# Mutations at the interface between a nanobody and a HAD family hydrolase

The nanobody covered a patch of helices and connecting loops on a HAD family hydrolase from Eubacteriales, where tyrosines lay among acidic side chains and accessible backbone groups. All structures and binding effects described here were computed, and they would have to be confirmed by experiment.

Target sequence: MAQVKAVLFDMDGLMFDTECLASDFWKQAGAEAGVAISEEFLIYSRGSRSQEMERLFYRCHGEHTDFKGIRRRKRELLIHYLDTHEIPVKPGLYSLLEWLKKHHYKIWLTTSTESSRALRYVESAGVKDYFDGFVCGDMVEHAKPDPEIFLRAADAAGVPPSECVVLEDSFNGIRAAIDGGFIPVMVPDLMQPTQELLLKLAAKPETLEGVIAFLERRI

Starting nanobody, numbered sequentially along the chain: QVQLVESGGGVVQAGGSLRLSCAASGSSYDIPLMAWYRQAPGNVRRLVAAIFRSGTVANYEDSVRGRFTISRDNAENTVSLQMNSLKPEDTAIYYCNVKWDDPGSTYTQSSWGQGTQVTVSS

In the starting model, all three of the binder's complementarity-determining regions (CDRs) met target Y94, and CDR2 also lay against target Y130. Binder K99 and R65 formed salt bridges with target E86 and D129, respectively. Each variant was compared with the parent sequence, meaning the best design up to that point, and a mutation was carried forward only where stated.

## A58K

A58K, in CDR2, was predicted to diminish binding. The alanine had rested against target Y130, whereas the lysine variant could not be placed reliably on the target. A long, charged side chain may fit poorly where a methyl group met the ring.

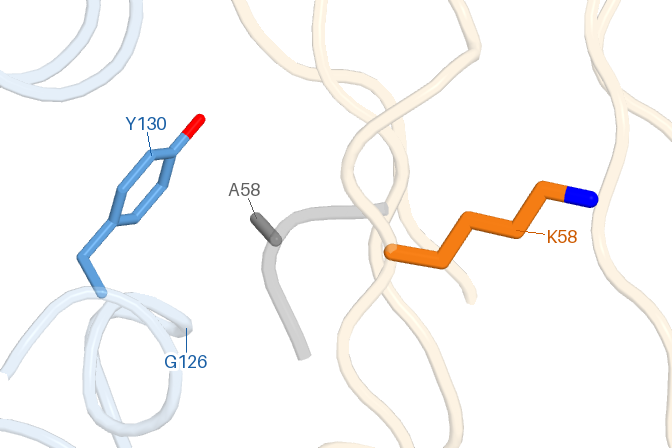
A58K near target G126 and Y130, with the old side chain in gray, the new one in orange and target residues in blue. Dashes in these pictures mark polar contacts in a single prediction; the text goes by what most predictions agree on, which may be fewer bonds.

## P32Q

The modelled interface improved with P32Q in CDR1. Proline had packed against target Y94, while glutamine hydrogen-bonded to target S95, a plausible source of the gain. Elsewhere, binder N59 gained contact with target D129 and binder T108 bonded to the backbone of target K90, although binder W112 lost its hydrogen bond to target E86. P32Q entered the parent sequence.

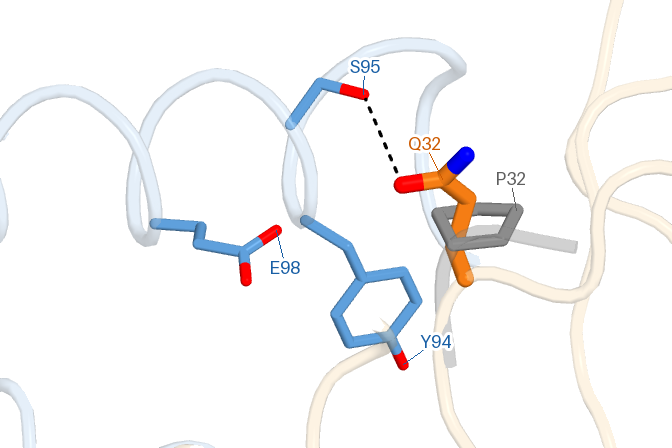
P32Q with target Y94, S95 and E98.

## T108S

T108S, in CDR3, was computed to be unfavorable. Serine preserved the main-chain hydrogen bond with target V89, but lost threonine's packing on that residue and its side-chain bonds to the backbone of target V89 and K90. Threonine's methyl group probably both filled space and oriented the hydroxyl.

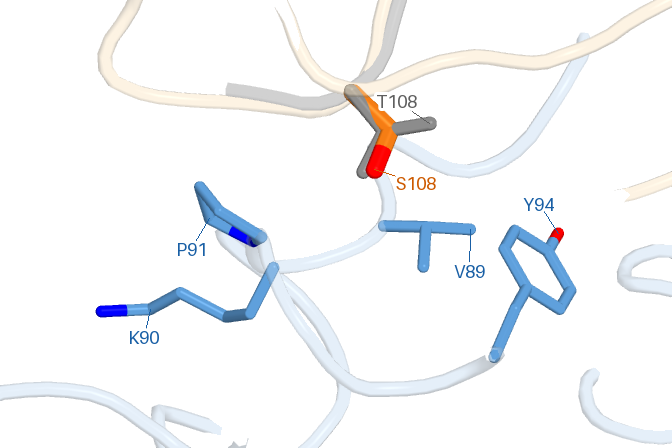
T108S with target V89, K90, P91 and Y94.

## Q32G

The CDR1 mutation Q32G was expected to hurt. The hydrogen bond to target S95 disappeared and glycine made no lasting contact, although binder W112 regained its bond to target E86. This suggested that glutamine contributed something beyond the removal of proline.

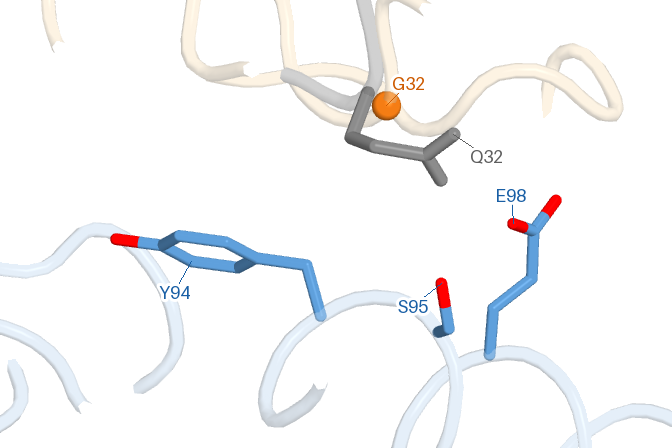
Q32G with target Y94, S95 and E98.

## D101R

The modelled interface deteriorated sharply with D101R in CDR3. Aspartate had touched target P91 and hydrogen-bonded to the backbone of target G92, while lying near the like charge of target E209. Reversing the charge might have seemed attractive, but it yielded no dependable binding arrangement. The fit of a short side chain against this loop may have mattered more than the repulsion.

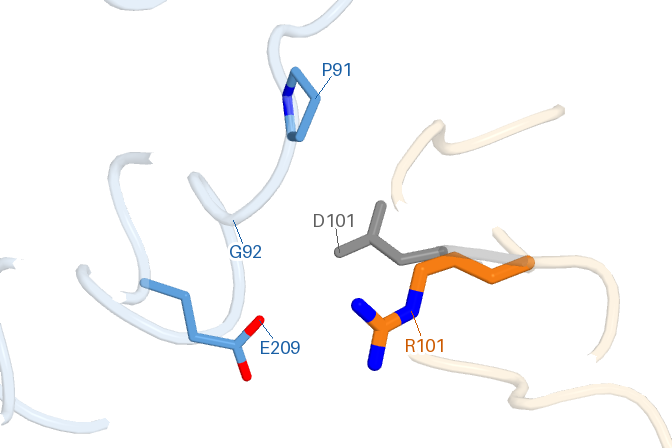
D101R with target P91, G92 and E209.

## L33M

L33M, in CDR1, was predicted to be harmful. Methionine lay against target Y94 as leucine had, but binder T108 lost its hydrogen bond to the backbone of target K90. A differently shaped side chain may have disturbed the neighboring packing.

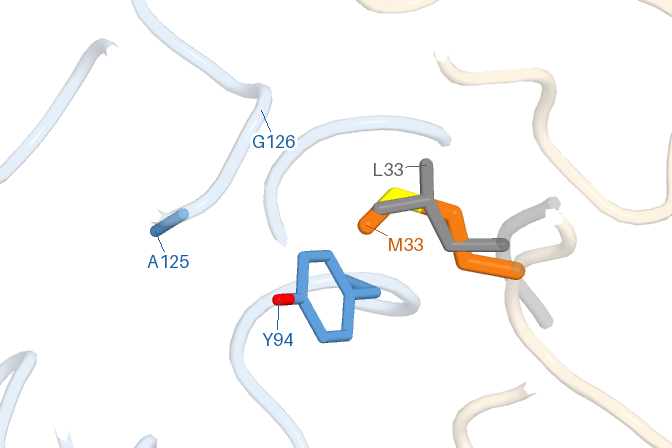
L33M with target Y94, A125 and G126.

## L33I

At the same position, L33I was computed to be unfavorable. Isoleucine also packed against target Y94, so the contacts did not explain the result. Together with L33M, it suggested a preference for leucine's particular shape over hydrophobicity alone.

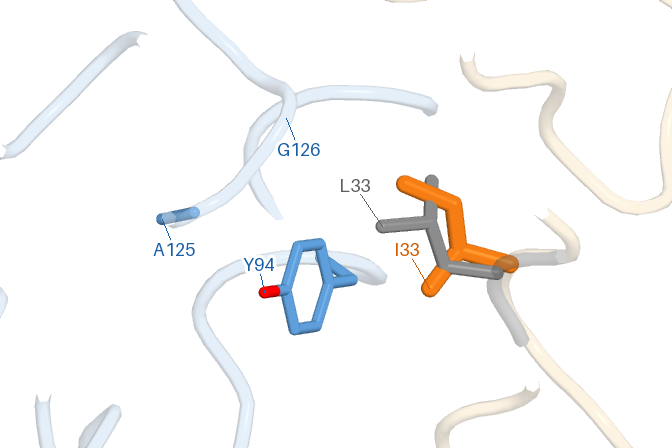
L33I with target Y94, A125 and G126.

## K99Y

K99Y, in CDR3, was predicted to diminish binding greatly. Lysine had paired its charge with target E86 and packed against target Y94; with tyrosine, the complex could not be modelled with confidence. A rigid, neutral ring cannot supply that salt bridge and may also have crowded the site.

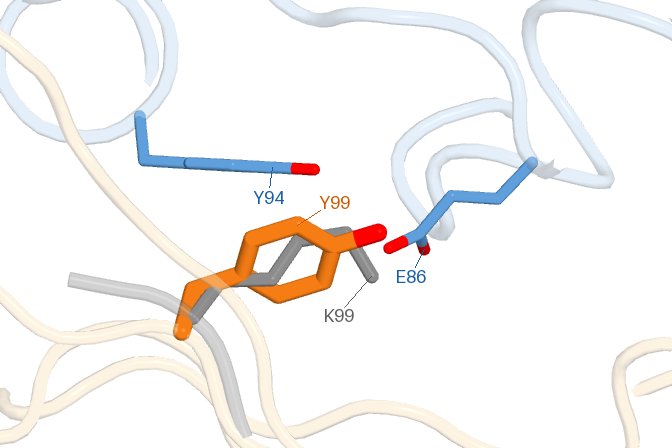
K99Y laid onto the parent's pose, with target E86 and Y94.

## T108W

The CDR3 mutation T108W was expected to hurt substantially. Threonine had fitted against target V89 and bonded to the backbone of target V89 and K90, whereas the tryptophan variant had no reliable placement. The indole was probably too large for such a close approach between the chains.

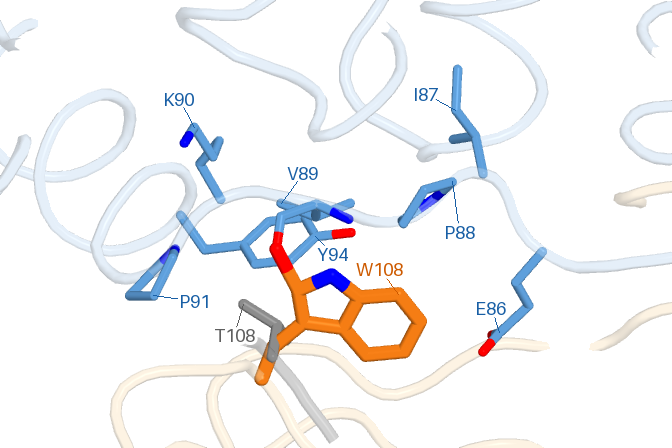
T108W with target residues E86 through P91 and Y94.

## N59H

With N59H in CDR2, the modelled interface deteriorated. Asparagine had contacted target G126 and D129 and hydrogen-bonded to the backbone of target K128 and D129. Histidine kept the packing, reached target E123 and bonded to the side chain of target D129, but gave up the backbone bonds. The new contacts apparently did not compensate.

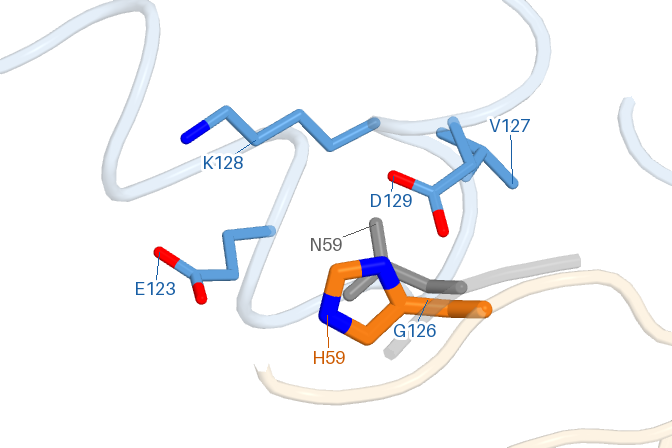
N59H with target E123, G126, K128 and D129.

## Y107R

Y107R, in CDR3, was predicted to boost binding greatly. Tyrosine had only grazed target V89 and P91, while arginine packed against target D17 and P88 and formed a salt bridge with that aspartate. Binder T108 also gained contact with target Y94, and binder W112 recovered its hydrogen bond to target E86. Arginine's reach and charge likely turned an underused position into an anchor. The parent sequence now carried P32Q+Y107R.

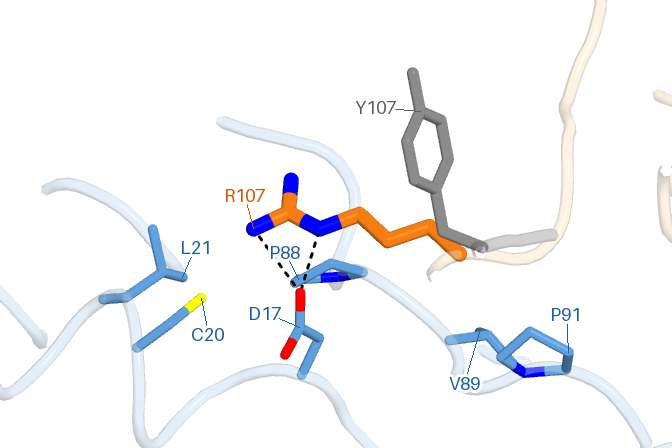
Y107R with target D17, P88, V89 and P91.

## T108S revisited

Applied to the updated parent sequence, T108S was again predicted to be harmful. This time serine kept both the main-chain bond and the packing with target V89. It still lost the side-chain bonds to the backbone of target V89 and K90, along with contact with target Y94. Those missing bonds were common to both serine variants and were the likeliest cause.

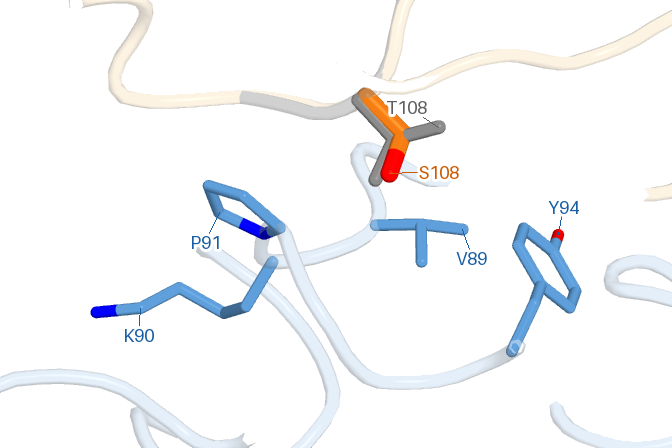
T108S with target V89, K90, P91 and Y94.

## R107F

R107F, in CDR3, was computed to be highly unfavorable. The salt bridge to target D17 and the packing against target P88 were lost, and phenylalanine merely brushed target D17, V89 and P91. Binder A50 also lost contact with target G126. Like the original tyrosine, a neutral ring seemed a poor partner for this acidic site.

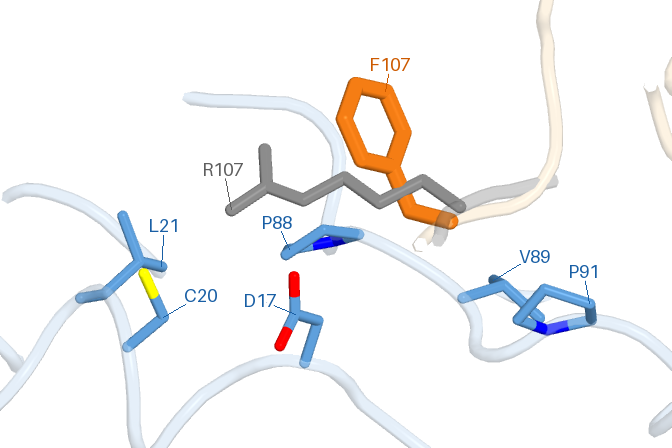
R107F with target D17, P88, V89 and P91.

## R107A

Shortening the same side chain with R107A was expected to hurt. Alanine lost the salt bridge and made only marginal contact with target D17, V89 and P91. The penalty was smaller than for phenylalanine, suggesting that a ring carried a cost beyond the missing charge.

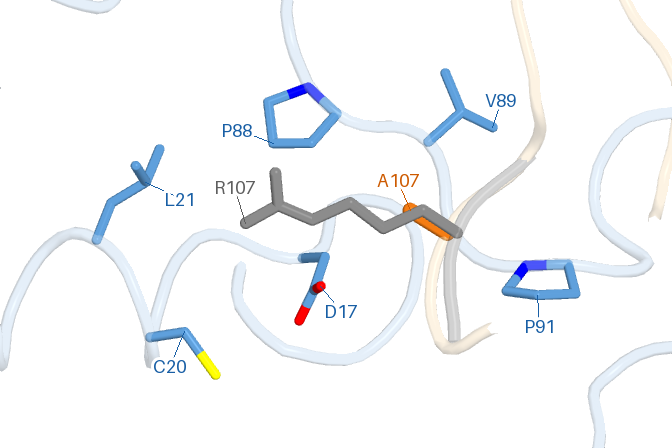
R107A with target D17, P88, V89 and P91.

## N97W

N97W, at the base of CDR3, was predicted to be very harmful. Asparagine had scarcely contacted target E86, yet tryptophan left the binding geometry uncertain. Sparse contact need not mean free space, and the large ring may have displaced neighboring side chains.

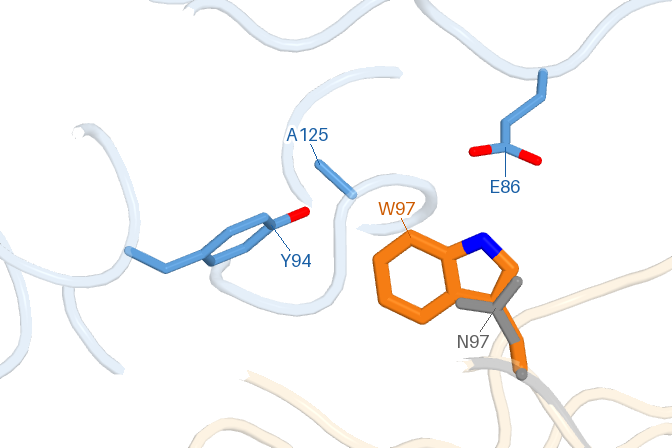
N97W laid onto the parent's pose, with target E86, Y94 and A125.

## S54R

The CDR2 mutation S54R was predicted to diminish binding. Serine had hydrogen-bonded to target E98 through both its backbone and its hydroxyl. Arginine kept the backbone bond and packed against the glutamate, but formed no salt bridge and brought its charge near target K102. Binder A50 lost contact with target G126, and binder N59 lost its bond to the backbone of target K128. Repulsion and the missing hydroxyl may both have contributed.

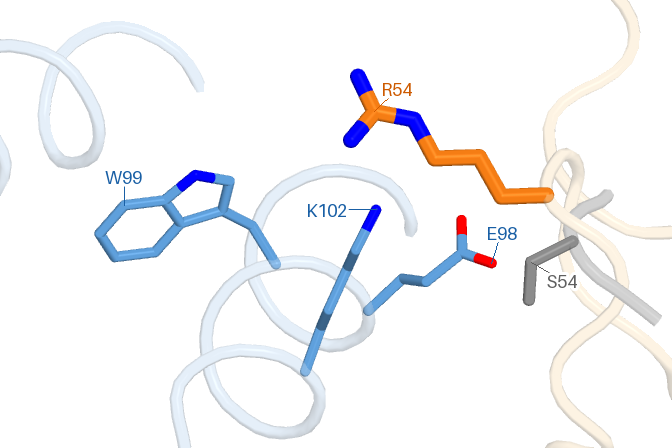
S54R with target E98, W99 and K102.

## F52M

F52M, in CDR2, was computed to be favorable. Methionine retained phenylalanine's packing against target Y94 and Y130 but no longer touched target E98. Binder A58 gained a main-chain hydrogen bond with target D129, while binder N59 lost its packing and backbone bond with that residue. Binder Q32 and L47 gained contacts with target Y94 and E123, respectively. The flexible side chain may have let the surrounding surfaces settle together, and F52M was kept.

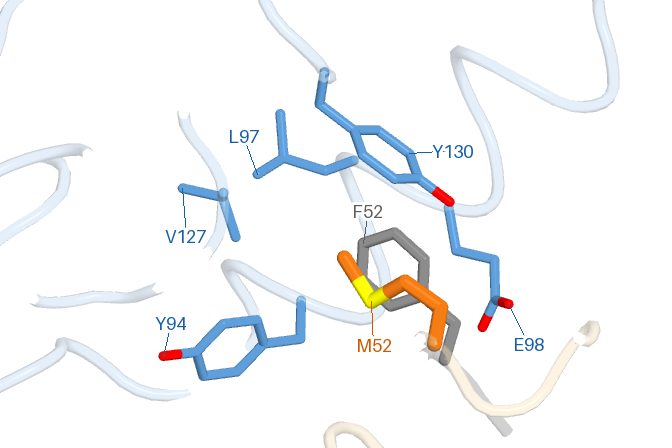
F52M with target Y94, L97, E98, V127 and Y130.

## The resulting sequence

The best design overall carried P32Q+F52M+Y107R, and its modelled interface was confidently placed and greatly improved over the start.

Final nanobody: QVQLVESGGGVVQAGGSLRLSCAASGSSYDIQLMAWYRQAPGNVRRLVAAIMRSGTVANYEDSVRGRFTISRDNAENTVSLQMNSLKPEDTAIYYCNVKWDDPGSTRTQSSWGQGTQVTVSS

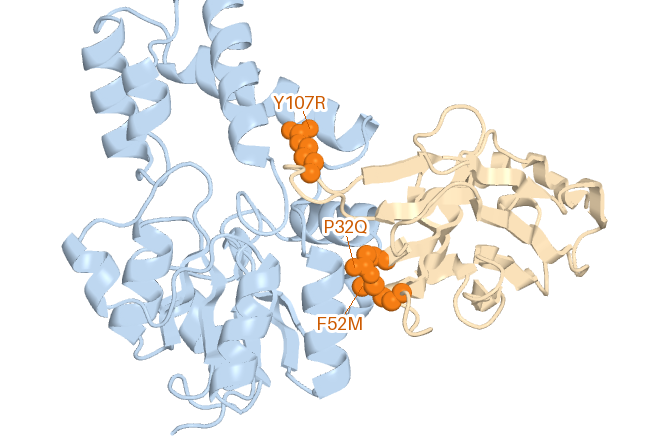
The whole final complex, with the target in pale blue, the binder in pale orange and the side chains of P32Q+F52M+Y107R as orange spheres.

## What the target asks of a binder

The predictions favored well-fitted nonpolar side chains over target Y94 and Y130, with leucine at binder position 33, methionine at 52 and alanine at 58. Around these, they favored positive charges able to reach a carboxylate: binder K99 for target E86 and binder R107 for target D17. Binder R65 paired similarly with target D129, though it was never varied.

They also favored specific hydrogen-bonding side chains. Binder Q32 and S54 engaged target S95 and E98, while the compact binder residues N59, D101 and T108 bonded to the target backbone at K128, G92 and V89/K90, respectively.

The predictions argued against tryptophan at binder positions 97 and 108, aromatic rings at 99 and 107, and long positive side chains at 54, 58 and 101, even with an acidic target residue nearby. At binder positions 33 and 108, even conservative mutations were expected to hurt.